The target is UPF0178 protein skT53_11550 from Effusibacillus, possibly just one domain of it. Its binding site spans helices, strands and loops, mixing aromatic and aliphatic side chains with polar and charged ones.

Target sequence: MYIITIWVDADGCPRRVVETAKRLAAENQVRCWTVSNFHHQIEGEFHITVDDTSQSADLYILNRCQLGDLVITQDIGLAALVLGKKCRALGIYGQEYREDTIDLILEMREGAAKHRRAGGRTKGPKRRTEADDAAFETALDHILKNG

The binder is an antibody Fv, starting as: VH: EVQLQESGPSLVKPSQTLSLTCSVTGDSISNKEWSWIRKFPGNKLEYMGYIFGEKVTIYHPSLKSRISITRDTSKNQYYLQLNSVTTEDTATYYCASQQLDVWGAGTTVTVSS VL: DIVLTQSPATLSVTPGDSVSLSCRASQSILRVLHWYQQKSHESPRLLIKYISQSLSGIPSRFSGSGSGTDFTLSINSVETEDFGMYFCQQDYNLPWTFGGGTKLEIK

Predicted structure:
């Protein structure tokens, strides 16, 4: 089944991820919508600007996405919800979320958050690299060409 | 069962503002898209626009300068305002749900002196 | 704007006939094409979304096909309740647009 529409949760996506998603969608003749709050400077054709609450873009995407759509997001909670609607979900590092593993990923995040609340430390996020961009591009290209 | 019902004037004079209300029952209007569509004499349909949330609106470019779609979640209603109407705005106006799968009954508005 | 051109404008048939209604887009809209029925004195009713996905409760005699710029709604063995207007609609890109419609009428 071909990807019908790519939805980009642009509020948390690096500019390079958004640019790559638009380019690969065009090359594969797939519609790509970007969604952001009005604090982002993404304008133009195939873009939706939502209100400035932290969850508004997520809610808009969840409302619009349907069977056969791909959602690009760093929000694992949104990823879990769209998987429940039989959409696919791809992270900004090229990780495709799956129903059979998403609960474990959520549990790992909750464990790390609980550890920090108890005064422990977890390793903070690394600065994004060119390898991260390449991994994302490779994963998205594979999804669009192979379904 | 979701139901939509349009209400408002059936006659509006040229240059005035057309204001319509869509009342929604059977579902909350929060976090969904709600549309206005009109059907001209001669069976031509025009998608006028939609609202999602408080600020996300999409309007047909030909109407952009004179259309406003708003909502009131406490009344579970959303609204169409069309400024500076002419006889060419005579049509049957429909409200409709996100996927255009549930429509109101329609309300016919005539713009005439 | 993406223009959807429907043909024929009117199609006169006898109940039991099978018919095809055409919708052509002015540019590719991929698979983002939907079909509506509007009977006399009623509101439009969504029949099919994304070319061929029938809504719940739609009779199996209705089917859709096509891609890109050329789309077809087929009705196998037209019944008396099928007479009315049929519209195609795209929400591929803004503004969303409807076709001009095909009137299906009794011969």

Binder residues carry H: or L: for the heavy or light chain, numbered sequentially along each, while target residues have no prefix. All structures and binding effects here come from a prediction model, not from laboratory tests. Each step edits the parent, the best design so far.

What does L:V32I do, given that L:Val32 rests against Arg31? It is expected to help, and it joins the parent. L:Ile32 meets the same arginine, so its extra carbon probably fills the space beside that long side chain more snugly.

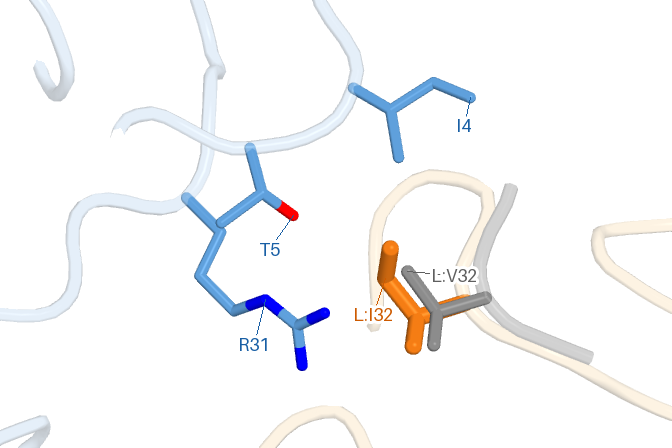
L:V32I near Ile4, Thr5 and Arg31, with the old side chain gray, the new one orange and target residues blue. Dashes in these pictures mark polar contacts in a single prediction; only those that persist from model to model count as bonds in the text.

How about H:K32D/L:Y92F? H:Lys32 grazes Asn63, while L:Tyr92 lies against Arg31 and Phe46 and makes a backbone hydrogen bond to Arg31. Predicted binding is far weaker, so the parent stays. No reliable pose emerges to show whether the charge reversal or the missing hydroxyl is responsible.

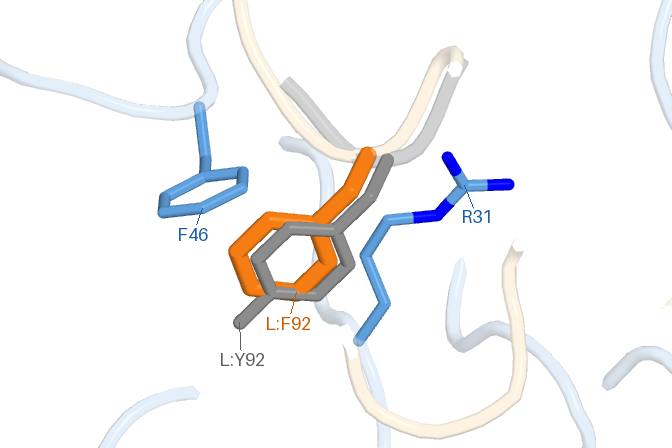
L:Y92F beside Arg31 and Phe46.

What happens with L:L30Y/L:W96Y, where L:Leu30 lies along Gln29, Val30 and Arg31, and L:Trp96 leans on Arg64? Predicted affinity increases, and both edits are kept. L:Tyr30 covers the same stretch, while L:Tyr96 only brushes Arg64. A broad ring may cover that stretch better than leucine, though neither edit is tested alone.

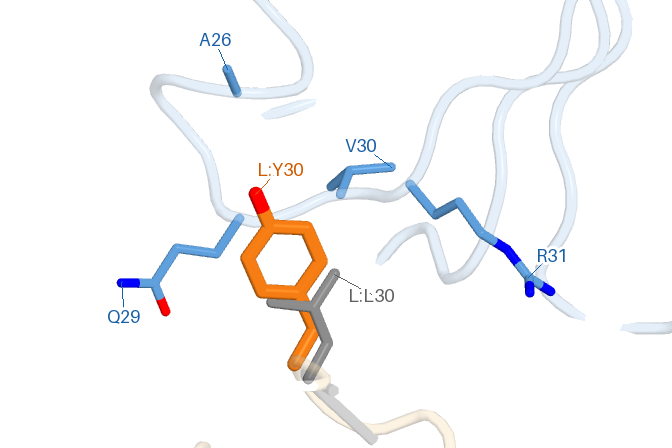
L:L30Y with Ala26, Gln29, Val30 and Arg31.

Where does L:Y30L/L:R31Y/L:Y92W lead? L:Tyr30 spans Gln29 to Arg31, L:Arg31 meets Tyr2, and L:Tyr92 holds Arg31 and Phe46. The result is a large predicted loss, and the edits are dropped. The pose is uncertain, but giving up one ring while adding bulk nearby may spoil the fit around the target's Arg31.

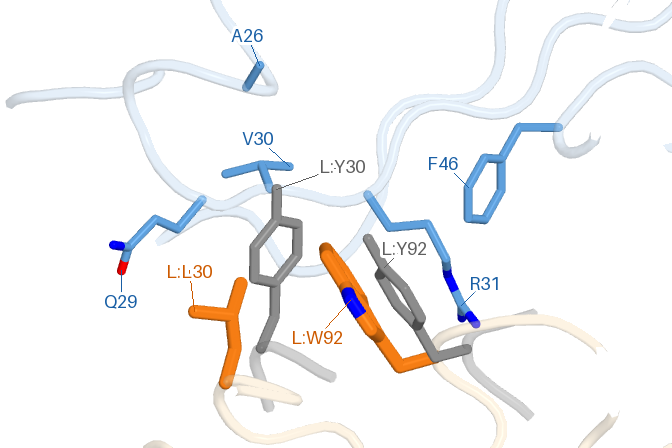
L:Y92W and L:Y30L around Gln29, Val30, Arg31 and Phe46.

Does H:Q98N matter, when H:Gln98 nestles against Asn63 and hydrogen-bonds to its backbone and side chain? Predicted binding is about the same, and the parent stands. H:Asn98 keeps the side-chain bond, suggesting that a shorter amide can do much the same job.

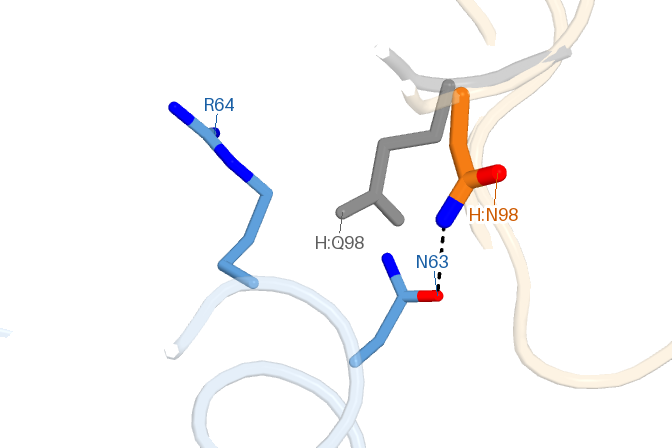
H:Q98N next to Asn63 and Arg64.

What comes of H:G53N/L:Y30W/L:N93L? H:Gly53 has no lasting contact, L:Tyr30 covers Gln29 to Arg31, and L:Asn93 hydrogen-bonds to Glu45 while touching Phe46. Predicted affinity decreases sharply, so nothing is kept. Without a dependable pose, an oversized ring, a lost polar contact and reduced backbone freedom all remain possible causes.

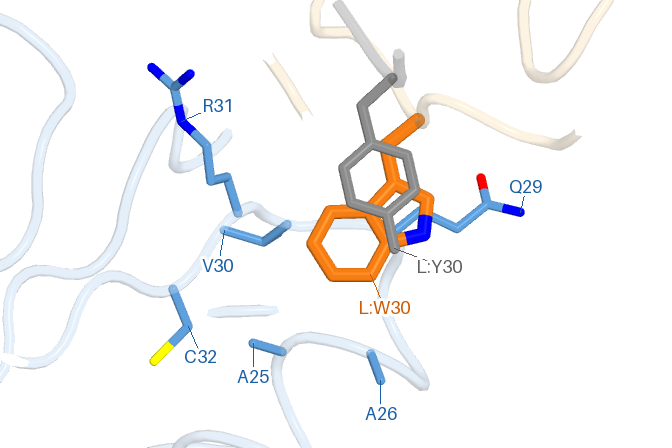
L:Y30W near Ala26, Gln29, Val30 and Arg31.

And H:K55R/H:I58V, where H:Lys55 skims Asp51 and H:Ile58 has no regular partner? Predicted binding hardly moves, leaving the parent in place. H:Arg55 brushes Asp51 and Thr53, and H:Val58 stays unengaged. Both positions seem too peripheral for such conservative edits to register.

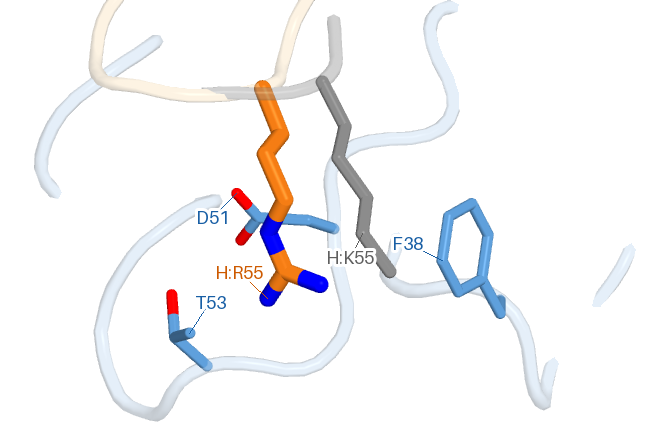
H:K55R with Phe38, Asp51 and Thr53.

How does L:R31Y/L:K49Y/L:N93M fare? L:Arg31 rests on Tyr2, the framework residue L:Lys49 grazes Gln66, and L:Asn93 engages Glu45 and Phe46. The set is expected to hurt badly and is discarded. The model cannot settle on a pose, perhaps because bulky, greasier groups replace charged and polar ones near Gln66 and Glu45.

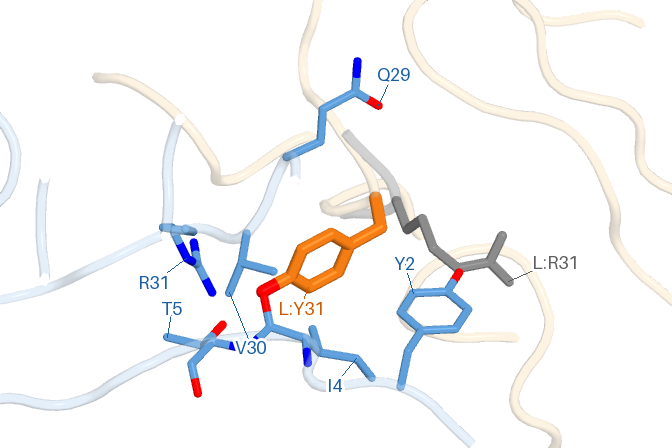
L:R31Y laid onto the parent's pose, near Tyr2, Ile4 and Gln29.

What if H:I58V/H:Q98N are paired, changing the unengaged H:Ile58 and the H:Gln98 that bonds to Asn63? Predicted affinity is essentially level, and the parent is retained. H:Val58 finds no stable partner, while H:Asn98 now bonds to the backbone of Asn63. Again, either amide appears adequate.

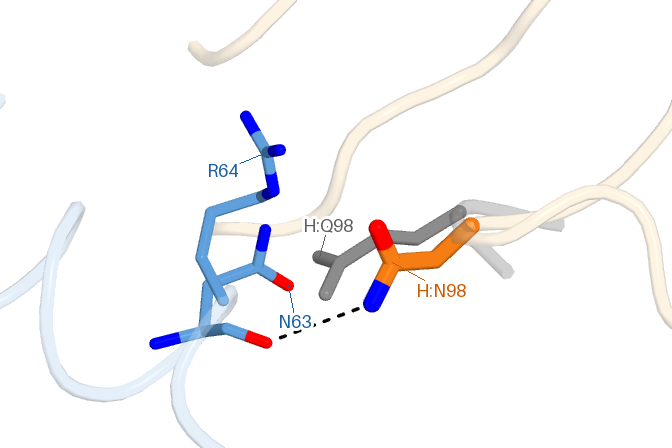
H:Q98N alongside Asn63 and Arg64.

What follows from H:Q98N/H:D101A/L:N93T? H:Gln98 bonds to Asn63, H:Asp101 has no persistent contact, and L:Asn93 meets Glu45 and Phe46. This step brings a predicted gain and becomes the parent. H:Asn98 bonds to both backbone and side chain of Asn63, and L:Thr93 preserves the Glu45 bond and Phe46 contact.

Elsewhere, H:Gln99 gains a hydrogen bond to the backbone of Arg64, H:Glu33 loses its packing against Arg64, and L:Tyr50 loses a hydrogen bond to Gln66. Removing the aspartate might let CDR-H3 settle differently, but the credit cannot be divided among the edits.

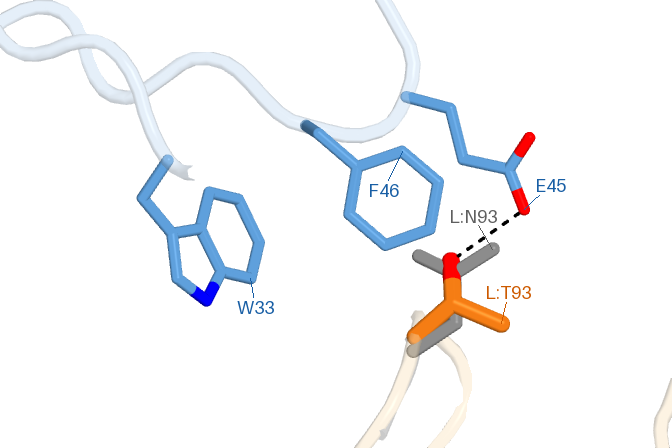
L:N93T beside Trp33, Glu45 and Phe46.

How does H:K55R/H:I58V behave in this parent, with H:Lys55 still skimming Asp51 and H:Ile58 still unengaged? Predicted binding is much as before, so neither edit is adopted. H:Arg55 lightly touches Asp51 and Thr53, and H:Val58 just reaches Ile48, contacts probably too faint to matter.

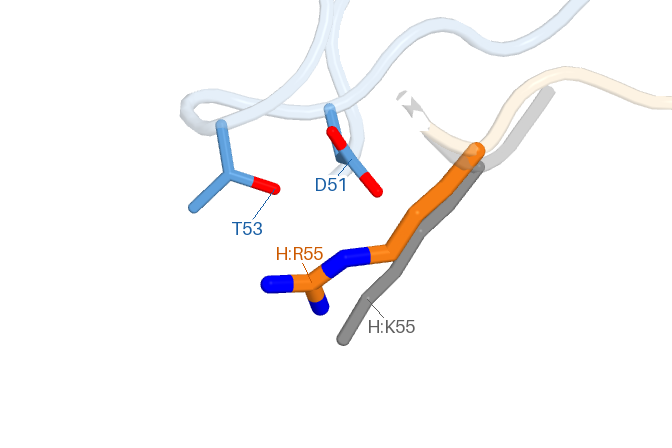
H:K55R near Asp51 and Thr53.

What about H:F52N/L:Y30D/L:I32S? H:Phe52 sits on the helix bearing Leu59, Tyr60 and Asn63, L:Tyr30 lines Gln29 to Arg31, and L:Ile32 presses on Arg31. Predicted binding is much weaker, and the parent carries on. There is no trustworthy pose, but small polar side chains plausibly cannot replace the packing surface of two rings and an isoleucine.

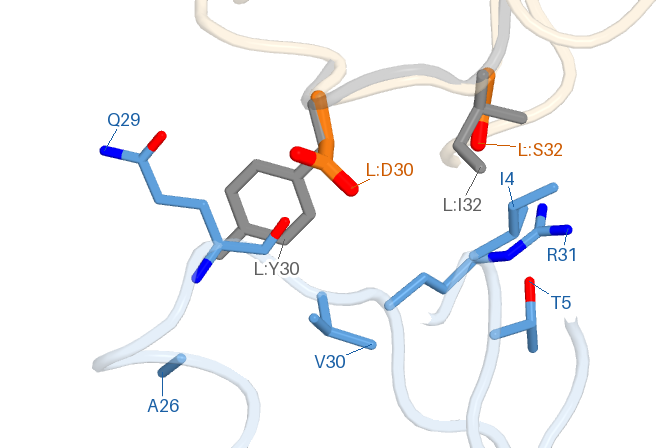
L:Y30D and L:I32S laid onto the parent's pose, with Ile4, Gln29, Val30 and Arg31.

What is the effect of H:E33Q/L:Y30V, where H:Glu33 forms a salt bridge with Arg64 and L:Tyr30 lies over Gln29 to Arg31? A steep predicted loss rules the pair out, and the binder's placement is unclear. Glutamine lacks the charge for a salt bridge and valine lacks the ring's reach, so either could contribute.

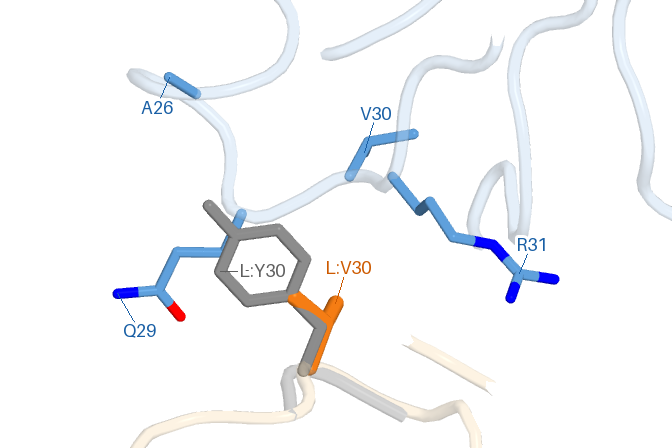
L:Y30V laid onto the parent's pose, by Ala26, Gln29, Val30 and Arg31.

What does H:I58V/L:P95H bring, when neither H:Ile58 nor L:Pro95 consistently touches the target? Predicted binding is stronger, and both edits go forward. The new residues make no lasting contact either, but neighboring L:Leu94 now settles against Trp33 and Ile48. Replacing proline may let CDR-L3 shift. H:I58V made little difference in earlier pairings, although L:P95H is never tested alone.

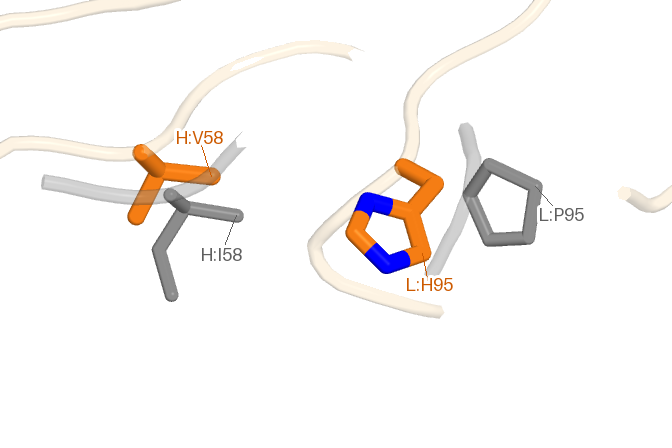
H:I58V and L:P95H, with no target residue close enough to draw.

How does L:T93I/L:L94W turn out, with L:Thr93 against Phe46 and L:Leu94 against Trp33 and Ile48? Predicted affinity decreases greatly, and the edits are set aside. L:Ile93 touches Glu45 and Phe46, L:Trp94 trades the leucine's partners for Glu45, and L:Tyr92 loses its backbone bond to Arg31. The added bulk probably pushes the loop out of position.

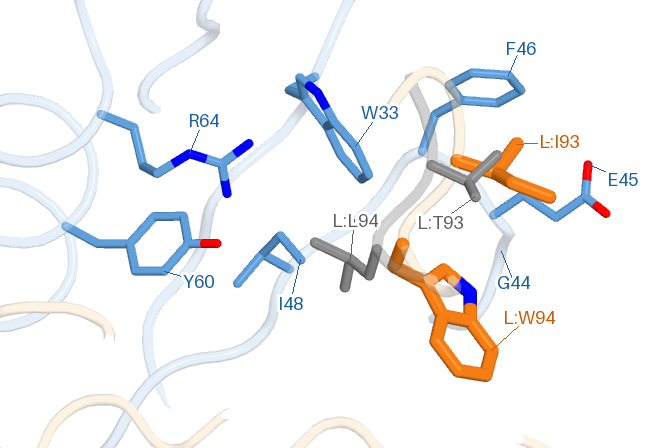
L:T93I and L:L94W among Trp33, Glu45, Phe46 and Ile48.

The best design overall carries H:I58V/H:Q98N/H:D101A and L:L30Y/L:V32I/L:N93T/L:P95H/L:W96Y. Its predicted binding is far stronger than the starting design's, and its interface is modelled with confidence.

Final sequence: VH: EVQLQESGPSLVKPSQTLSLTCSVTGDSISNKEWSWIRKFPGNKLEYMGYIFGEKVTVYHPSLKSRISITRDTSKNQYYLQLNSVTTEDTATYYCASNQLAVWGAGTTVTVSS VL: DIVLTQSPATLSVTPGDSVSLSCRASQSIYRILHWYQQKSHESPRLLIKYISQSLSGIPSRFSGSGSGTDFTLSINSVETEDFGMYFCQQDYTLHYTFGGGTKLEIK

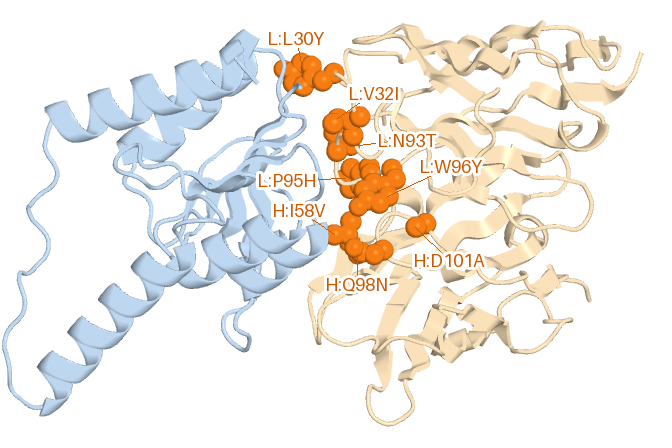
The final complex, with the target pale blue, the binder pale orange and side chains that differ from the start as orange spheres.

Against this target, the predictions favor close packing around Gln29 to Arg31: tyrosine at L:30, isoleucine over valine at L:32, and L:Tyr92 reaching Phe46, with backbone hydrogen bonds from L:Asp91 and L:Tyr92 to Arg31. Nearby, they favor a small polar residue at L:93 and a leucine at L:94 against Trp33 and Ile48. Along the target's helix, the preferred design has an aromatic H:Phe52, a hydrogen bond from H:Tyr50 to Tyr60, an acidic H:Glu33 facing Arg64, and either amide at H:98 for Asn63.

Conservative edits at H:55 and H:58 appear tolerated. The predictions disfavor combinations that shrink the main packing residues, neutralize H:Glu33, replace L:Tyr92, or put larger hydrophobic groups at L:93 and L:94, though each of these warnings rests on edits made together.